# Designing a nanobody against ChrR

The target is ChrR, a negative regulator of transcription from Gammaproteobacteria. The site addressed here spans β-strands and neighboring loops, mixing hydrophobic side chains with glutamates.

Target sequence: MLEQEALLARHQWEPLAEGVFIATLYASGEEGPRAALLHYLPGARVANHLHRGFEHILILHGSQQDGAVTYGVGDLVIHRPGTGHDILSVEGCIALGIWEKPVQF

Starting nanobody: EVQLLESGGGEVQPGGSLRLSCAASGFPVSEYLMSWYRQAPGKQREWVSHISKSGSIYYAESVKGRFTISRDNAKNTLYLQMSSLRAEDTAVYYCARLDGFGNLFNRVWGQGTLVTVKP

Co-folded model of the target and the binder:
């Protein structure tokens, strides 16, 4: 079982947004499927965006808020194409993301 | 139009110092997440450091304590002060602009500036 510290050390992270880092696991061209780990620092937000395909999010550490709902460790969240949301992580989190297509802002 | 122009690369001995500059045009550096990346021969481009819109600064573990990122908003320029340079720091260094949590692959890149740390 990986500790948060070990998980952060084992991957190549790069910035995605203010307080949000991404470690790509795979990507298939600019318009194809991709998977990545996301690391939100405490208080980080991801601006409202549109899902062009299915988005799967599994919370590995911490939690994130999607509107009035809070998701925590072990929660798998699936977002359908054509939906949008913004995300806040008050305490910080690490999540696995799997996307059919890149999101649109 | 948006451009990034890196400069300040060169040859240096181990333990030496260099200051890289990235002159931005077409946008204010203060309104974007600005980053340095590097690419060593035969390797993938890797993130080095960034400064956020709010001024928060982050470094890759391999350069913490040796590199300092800064920006001068009046000159619209991003800097990377490098010290205690090692052979593994040899790479082409790129300035990049990120647009928040925008398109995952929509980054603006400069042309790069070569840093060579001689053995």

All structures and binding changes below are a computational model's assessment of predicted interfaces, not measurements. Numbering runs sequentially along each chain, without an antibody scheme.

Initially, binder Tyr37 and Arg107 engage target Glu14, while binder Ser52 and Ser54 hydrogen-bond to target Glu18. Binder Trp47 and His50 cover target Pro15 and Phe21, and hydrophobic CDR3 residues gather around target Leu16. Each candidate is built from, and compared with, the best design so far, called the parent sequence.

## Gly102→Arg

Problem: What does Gly102→Arg do in CDR3?

Solution: It is predicted to strengthen binding and is kept. Glycine only grazes target Phe105, whereas the arginine's backbone hydrogen-bonds to target Arg52. Binder Ser56 gains a hydrogen bond to target Glu18, and binder Leu104 pairs its backbone with target Val103, though some packing is lost. Replacing flexible glycine may favor a different loop shape.

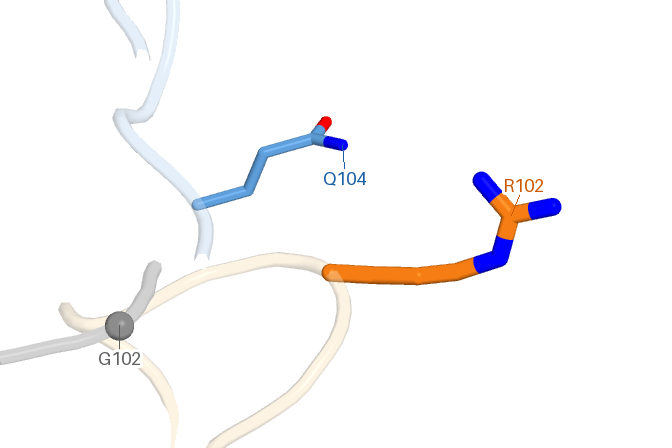
Gly102→Arg is overlaid near target Gln104, with the old residue gray, the new orange and the target blue. Dashes in these pictures mark polar contacts in a single prediction; the discussion ignores those that don't recur across predictions.

## Ser52→Asn, Arg102→Met, Arg107→Asn

Problem: How does Ser52→Asn in CDR2 fare with Arg102→Met and Arg107→Asn in CDR3?

Solution: The candidate scores far below the parent sequence and is dropped. It has no reliable pose. In the parent, Arg107 forms a salt bridge with target Glu14 that neutral asparagine cannot reproduce, but any of these substitutions could contribute.

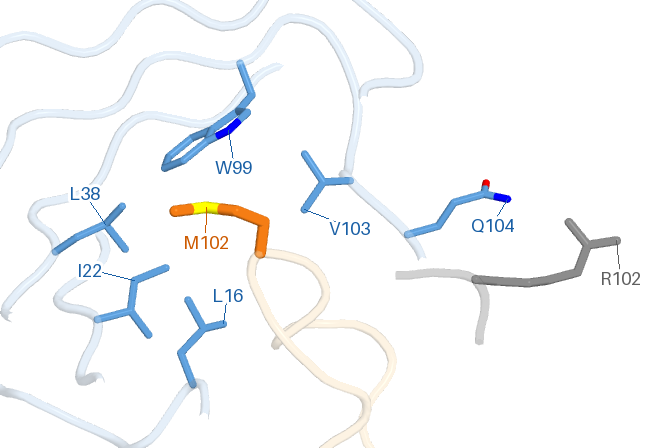
Arg102→Met is overlaid on the parent's pose near target Leu16, Trp99 and Val103.

## Leu104→Val, Arg107→Val

Problem: What follows from shortening two CDR3 side chains through Leu104→Val and Arg107→Val?

Solution: The pair is predicted to be very damaging, so the parent stays. No dependable pose emerges. Valine may fall short of target Val103 and Phe105, which Leu104 touches, and it lacks Arg107's charge.

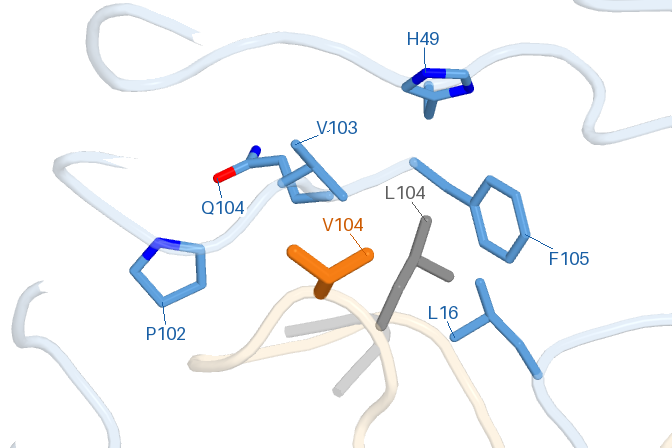
Leu104→Val is overlaid on the parent's pose beside target Leu16, Val103 and Phe105.

## His50→Tyr, Gly100→Leu

Problem: What is the effect of His50→Tyr in CDR2 plus Gly100→Leu in CDR3?

Solution: The combination is computed to be unfavorable and is discarded. Tyr50 keeps histidine's packing and adds hydrogen bonds to the target backbone at Ala17 and Gly19. Gly100 brushes target Phe105, but Leu100 finds no lasting partner. CDR3 loses hydrogen bonds to target Glu30 and Val103, perhaps outweighing the gains.

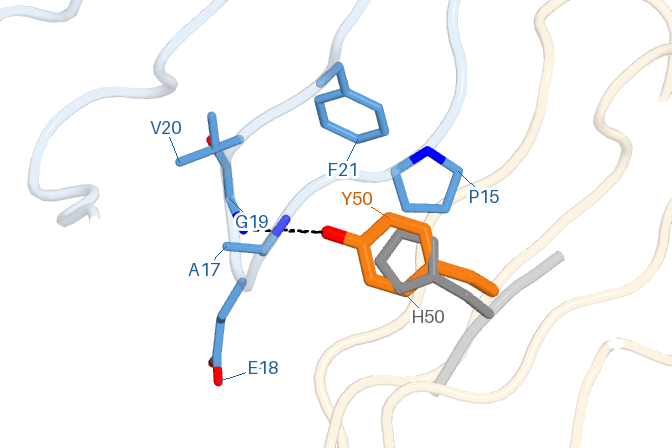
His50→Tyr appears with target Pro15, Ala17, Gly19 and Phe21.

## Leu104→Ile, Asn106→Lys, Arg107→Ile

Problem: How does CDR3 respond to Leu104→Ile, Asn106→Lys and Arg107→Ile?

Solution: Binding is predicted to weaken greatly, and the parent remains. The candidate cannot be placed reliably. Asn106 lies against target Glu30, where lysine might seem suitable, but the new charge apparently cannot offset the other changes, including removal of Arg107's salt bridge.

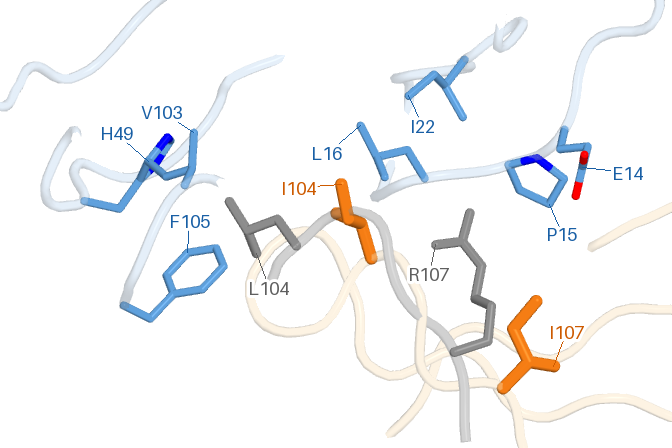
Leu104→Ile and Arg107→Ile appear with target Glu14, Leu16 and Val103.

## Leu104→Ile

Problem: What does Leu104→Ile do alone?

Solution: It is predicted to be advantageous and joins the parent sequence. Isoleucine retains the backbone hydrogen bond to target Val103 and the packing against target Val103 and Phe105, while also reaching target Leu16 and Gln104. Its β-branched shape may suit this extended backbone pairing.

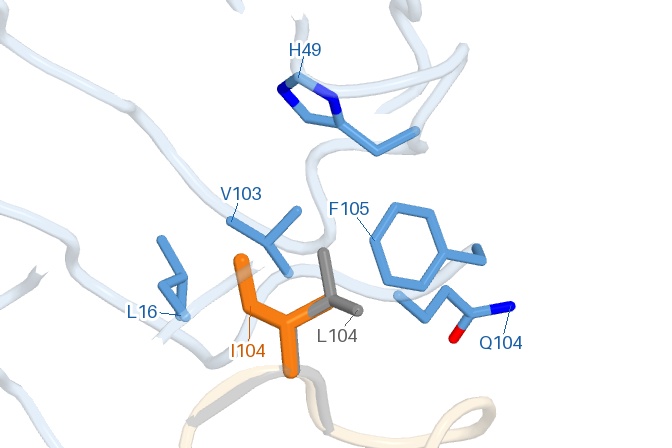
Leu104→Ile sits among target Leu16, Val103, Gln104 and Phe105.

## Gly100→Tyr, Arg102→Thr

Problem: Where do Gly100→Tyr and Arg102→Thr leave the design?

Solution: It scores far below the parent, which is retained. Tyr100 gains packing against target Ala17, Ala47 and Phe105, but Thr102 merely skims target Gln104 and lacks the bond to target Arg52. Binder Ile104 also loses its backbone pairing, suggesting that added packing cannot repay a disturbed loop.

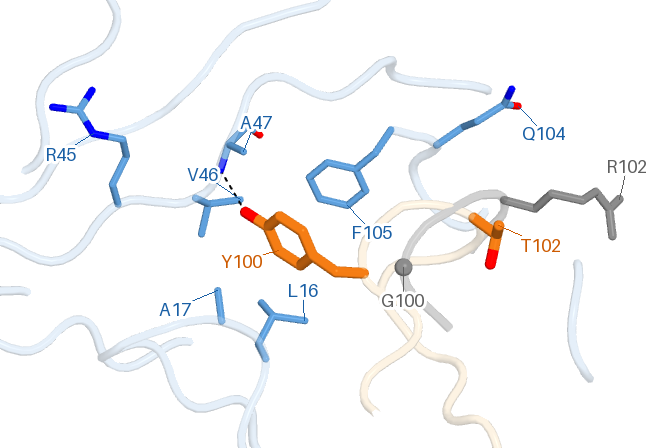
Gly100→Tyr and Arg102→Thr appear with target Ala17, Ala47, Gln104 and Phe105.

## Ile104→Met, Arg107→Ile

Problem: What happens with Ile104→Met and Arg107→Ile?

Solution: This pair is computed to be strongly unfavorable and is rejected. Without a trustworthy pose, the cause is uncertain. Flexible methionine may fit less snugly against target Leu16 and Val103, and target Glu14 again loses its charged partner.

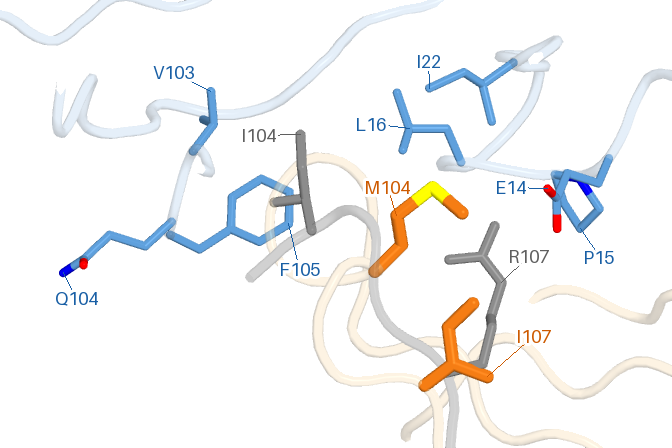
Ile104→Met and Arg107→Ile are overlaid on the parent's pose near target Glu14, Leu16 and Val103.

## Arg102→Leu

Problem: Binder Arg102 lies near the similarly charged target Arg52, so what does Arg102→Leu do?

Solution: It is predicted to weaken binding sharply and is dropped. Leucine trades the hydrogen bond to target Arg52 for packing against target Leu16, Val46, His49 and Val103. The pose shifts, separating binder Asn103 from target Glu30 and Pro102, and binder Ile104 from target Leu16. Leucine may compete for Ile104's hydrophobic patch.

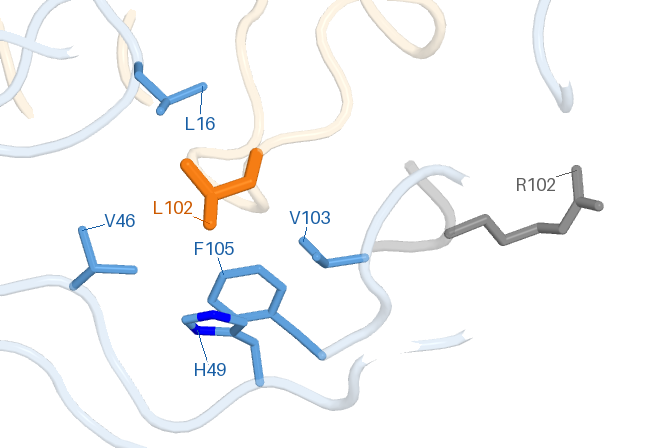
An overlay shows Arg102→Leu with target Leu16, Val46, His49 and Val103.

## Arg102→Leu, Ile104→Leu

Problem: How does Arg102→Leu fare alongside Ile104→Leu?

Solution: The candidate scores far below the parent and is set aside. In a shifted pose, Leu102 takes over target Leu16 and Val103, leaving Leu104 in faint contact with target Ile22 and Thr24. Binder Phe105 leaves target Ile22, Arg34 and Trp99. The same competition seems plausible.

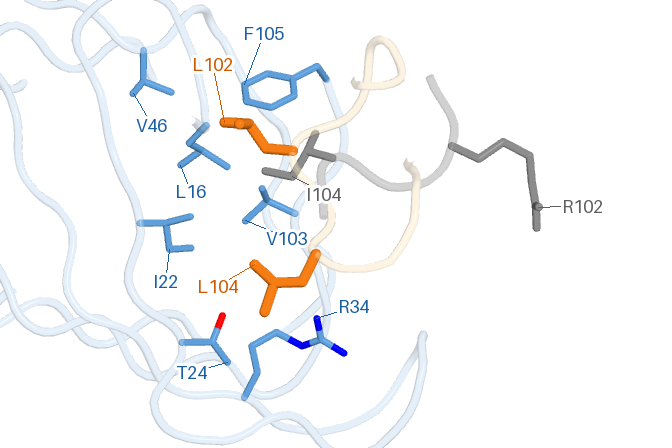
An overlay shows Arg102→Leu and Ile104→Leu with target Leu16, Ile22, Thr24 and Val103.

## Arg102→Phe

Problem: What about an aromatic ring, through Arg102→Phe?

Solution: The substitution is predicted to be highly damaging, so arginine stays. Phenylalanine settles against target Leu16, Leu38 and Val103, its backbone bonding to target Arg34 instead of Arg52. The pose moves, and binder Asn103 and Ile104 lose the same contacts as with Arg102→Leu alone. Hydrophobic residues here appear to pull the loop out of place.

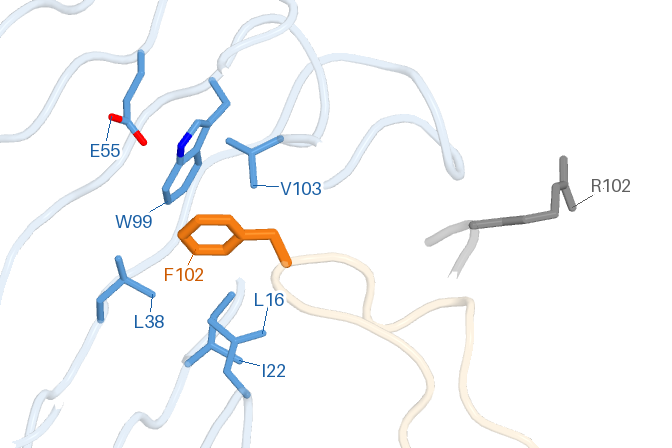
An overlay shows Arg102→Phe with target Leu16, Leu38 and Val103.

## Ser52→Ile, Ile104→Arg

Problem: What results from Ser52→Ile with Ile104→Arg?

Solution: The result is computed to be very unfavorable, and the parent stands. No credible pose is found. Ile52 cannot supply serine's hydrogen bond to target Glu18, and Arg104 would bring charge into a hydrophobic patch; either could be costly.

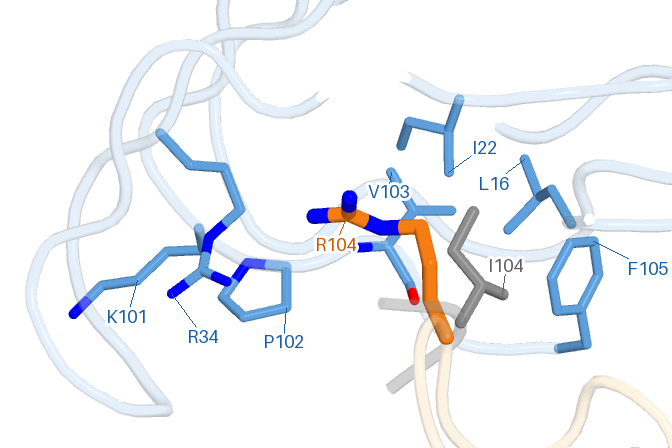
Ile104→Arg appears with target Leu16, Ile22, Arg34 and Val103.

## Leu33→Ile, Ile104→Leu

Problem: How do Leu33→Ile in CDR1 and Ile104→Leu compare with the parent?

Solution: Together they score below it and are not adopted. Ile33 keeps target Ala17 but releases Pro15, which binder Leu98 picks up. Leu104 loses the backbone pairing and only grazes target Leu16 and Arg34, while binder Arg102 loses its bond to target Arg52. The earlier single substitution makes position 104 the likelier cause.

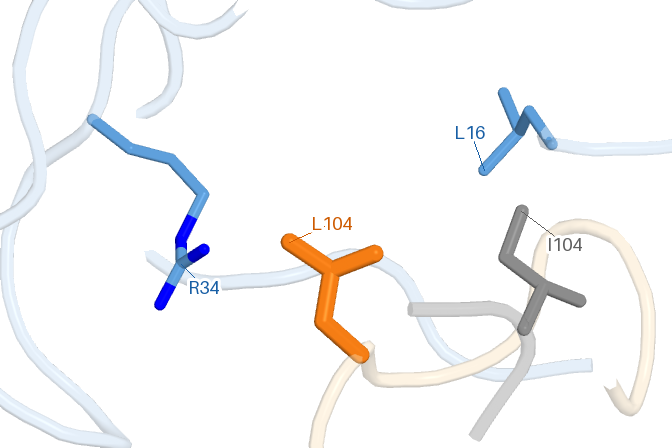
An overlay shows Ile104→Leu with target Leu16 and Arg34.

## Leu33→Ile, Asn106→Leu

Problem: What happens when Leu33→Ile accompanies Asn106→Leu?

Solution: The pair is computed to be favorable, and both are carried forward. Ile33 again rests on target Ala17 while binder Leu98 gains target Pro15. Leu106 lies against target Glu30, as asparagine does. These contacts do not clearly explain the gain or assign it to either substitution.

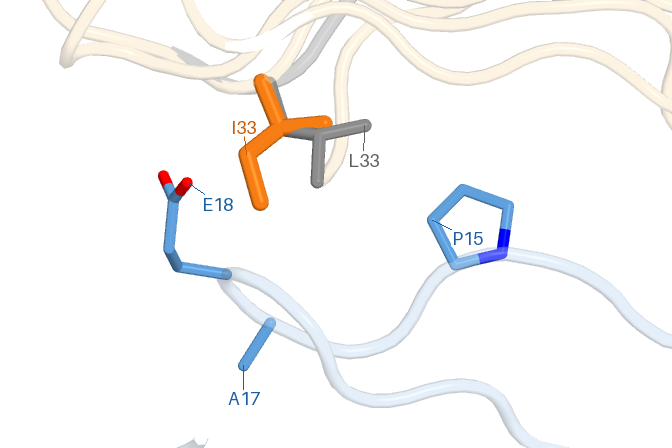
Leu33→Ile appears beside target Pro15, Ala17 and Glu18.

## Asp99→Pro

Problem: What does Asp99→Pro do in CDR3?

Solution: It is predicted to be tolerated, scoring about level, so the parent is unchanged. Aspartate has no consistent target partner, whereas proline meets target Phe105. Binder Ser56 loses its hydrogen bond to target Glu18, possibly canceling that gain.

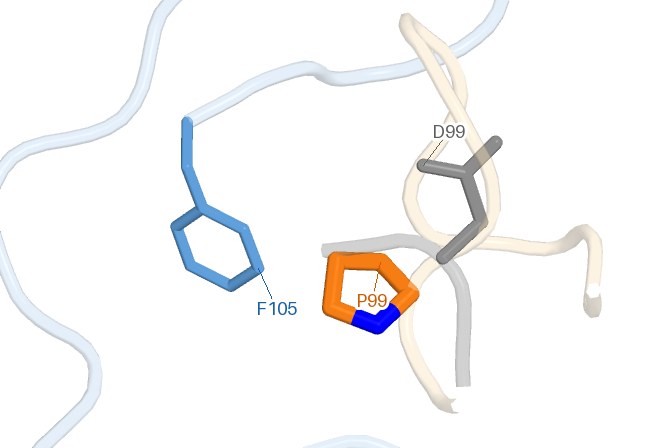
Asp99→Pro is shown with target Phe105.

## Ser52→Ala, Asp99→Pro, Phe101→Gly

Problem: How do Ser52→Ala, Asp99→Pro and Phe101→Gly fare together?

Solution: This candidate scores above the parent sequence and replaces it. Ala52 touches target Glu18 without serine's hydrogen bond, and Pro99 meets target Phe105. Gly101 makes no lasting contact, but Phe101's backbone pairing with target Phe105 passes to binder Arg102, which also leans on target Gln104. Proline and glycine may reshape the turn, though no single substitution can be credited.

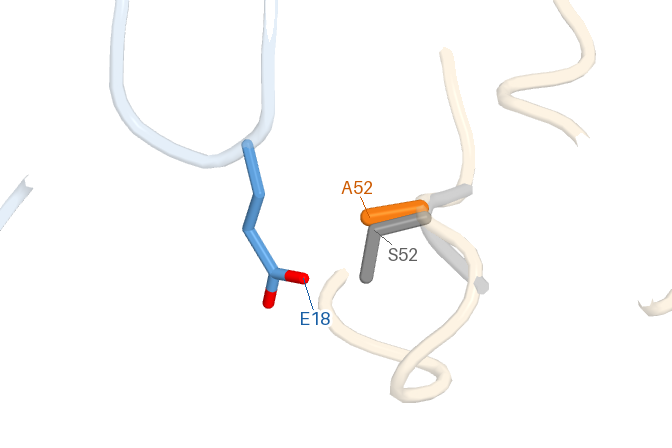
Ser52→Ala is shown beside target Glu18.

## Leu98→Trp, Arg102→Asn, Asn103→Leu

Problem: What comes of Leu98→Trp, Arg102→Asn and Asn103→Leu in CDR3?

Solution: They are predicted to weaken binding severely and are discarded. The pose is too uncertain to interpret. Tryptophan might crowd target Pro15 and Leu16, Asn102 might lose arginine's packing, and Leu103 lacks asparagine's means of hydrogen-bonding to the backbone of target Glu30.

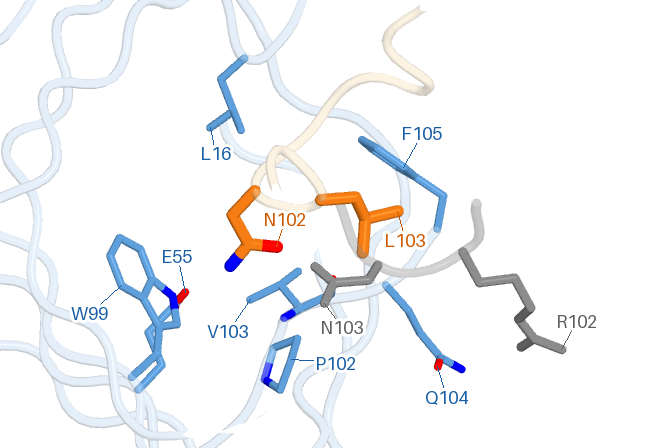
Arg102→Asn and Asn103→Leu are overlaid on the parent's pose near target Pro102, Gln104 and Phe105.

## Leu106→Ser

Problem: What is the effect of Leu106→Ser?

Solution: It is computed to be roughly neutral, and leucine stays. Serine gives up steady contact with target Glu30, and binder Leu98 loses target Leu16. Neither contact seems decisive here.

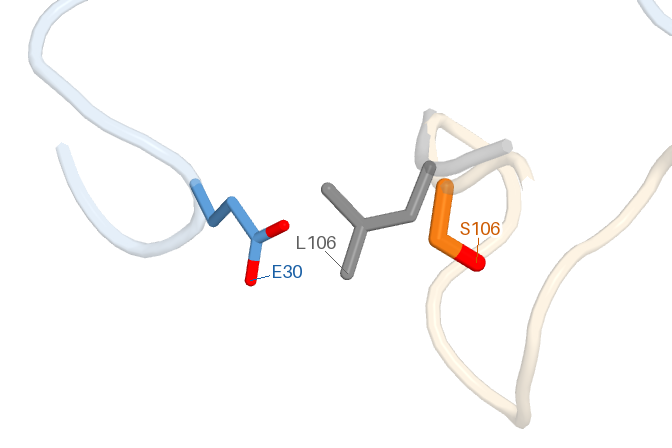
Leu106→Ser is shown near target Glu30.

## The resulting design

The best design combines Leu33→Ile, Ser52→Ala, Asp99→Pro, Phe101→Gly, Gly102→Arg, Leu104→Ile and Asn106→Leu. It scores far above the starting nanobody, with a confidently predicted interface.

Final sequence: EVQLLESGGGEVQPGGSLRLSCAASGFPVSEYIMSWYRQAPGKQREWVSHIAKSGSIYYAESVKGRFTISRDNAKNTLYLQMSSLRAEDTAVYYCARLPGGRNIFLRVWGQGTLVTVKP

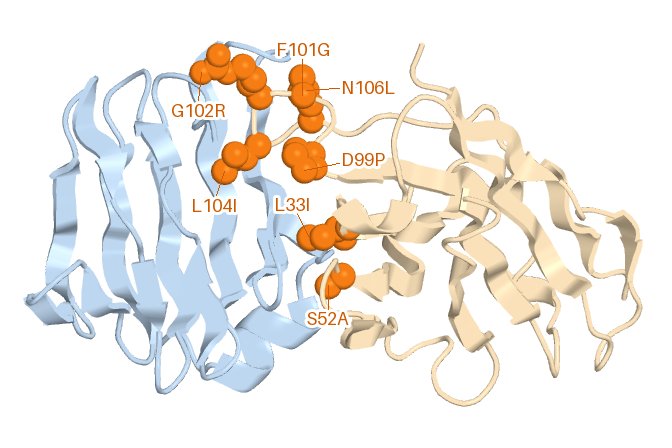
The whole complex shows the target in pale blue and the binder in pale orange, with substituted side chains as orange spheres.

## What ChrR wants from a binder

The predictions favor a CDR3 that pairs its backbone with target Val103 and Phe105. The clearest preferences are arginine at binder position 102 and isoleucine at 104, the latter reaching target Leu16. Alongside them, polar Asn103 of the binder bonds to the backbone of target Glu30, and its aromatic Phe105 covers target Leu16, Ile22 and Trp99.

Elsewhere, the favored interface places binder Trp47, His50 and Tyr58 around target Phe21, and offers the hydroxyls of binder Ser54 and Ser56 to target Glu18. Binder Tyr37 and positively charged Arg107 hold target Glu14. Every candidate replacing Arg107 scores far lower, although each also carries other substitutions.

Binder positions 99 and 106 appear more forgiving. The predictions argue against hydrophobic residues at 102, against replacing Ile104 or Arg107, and against adding contacts at the expense of the loop's backbone pairing.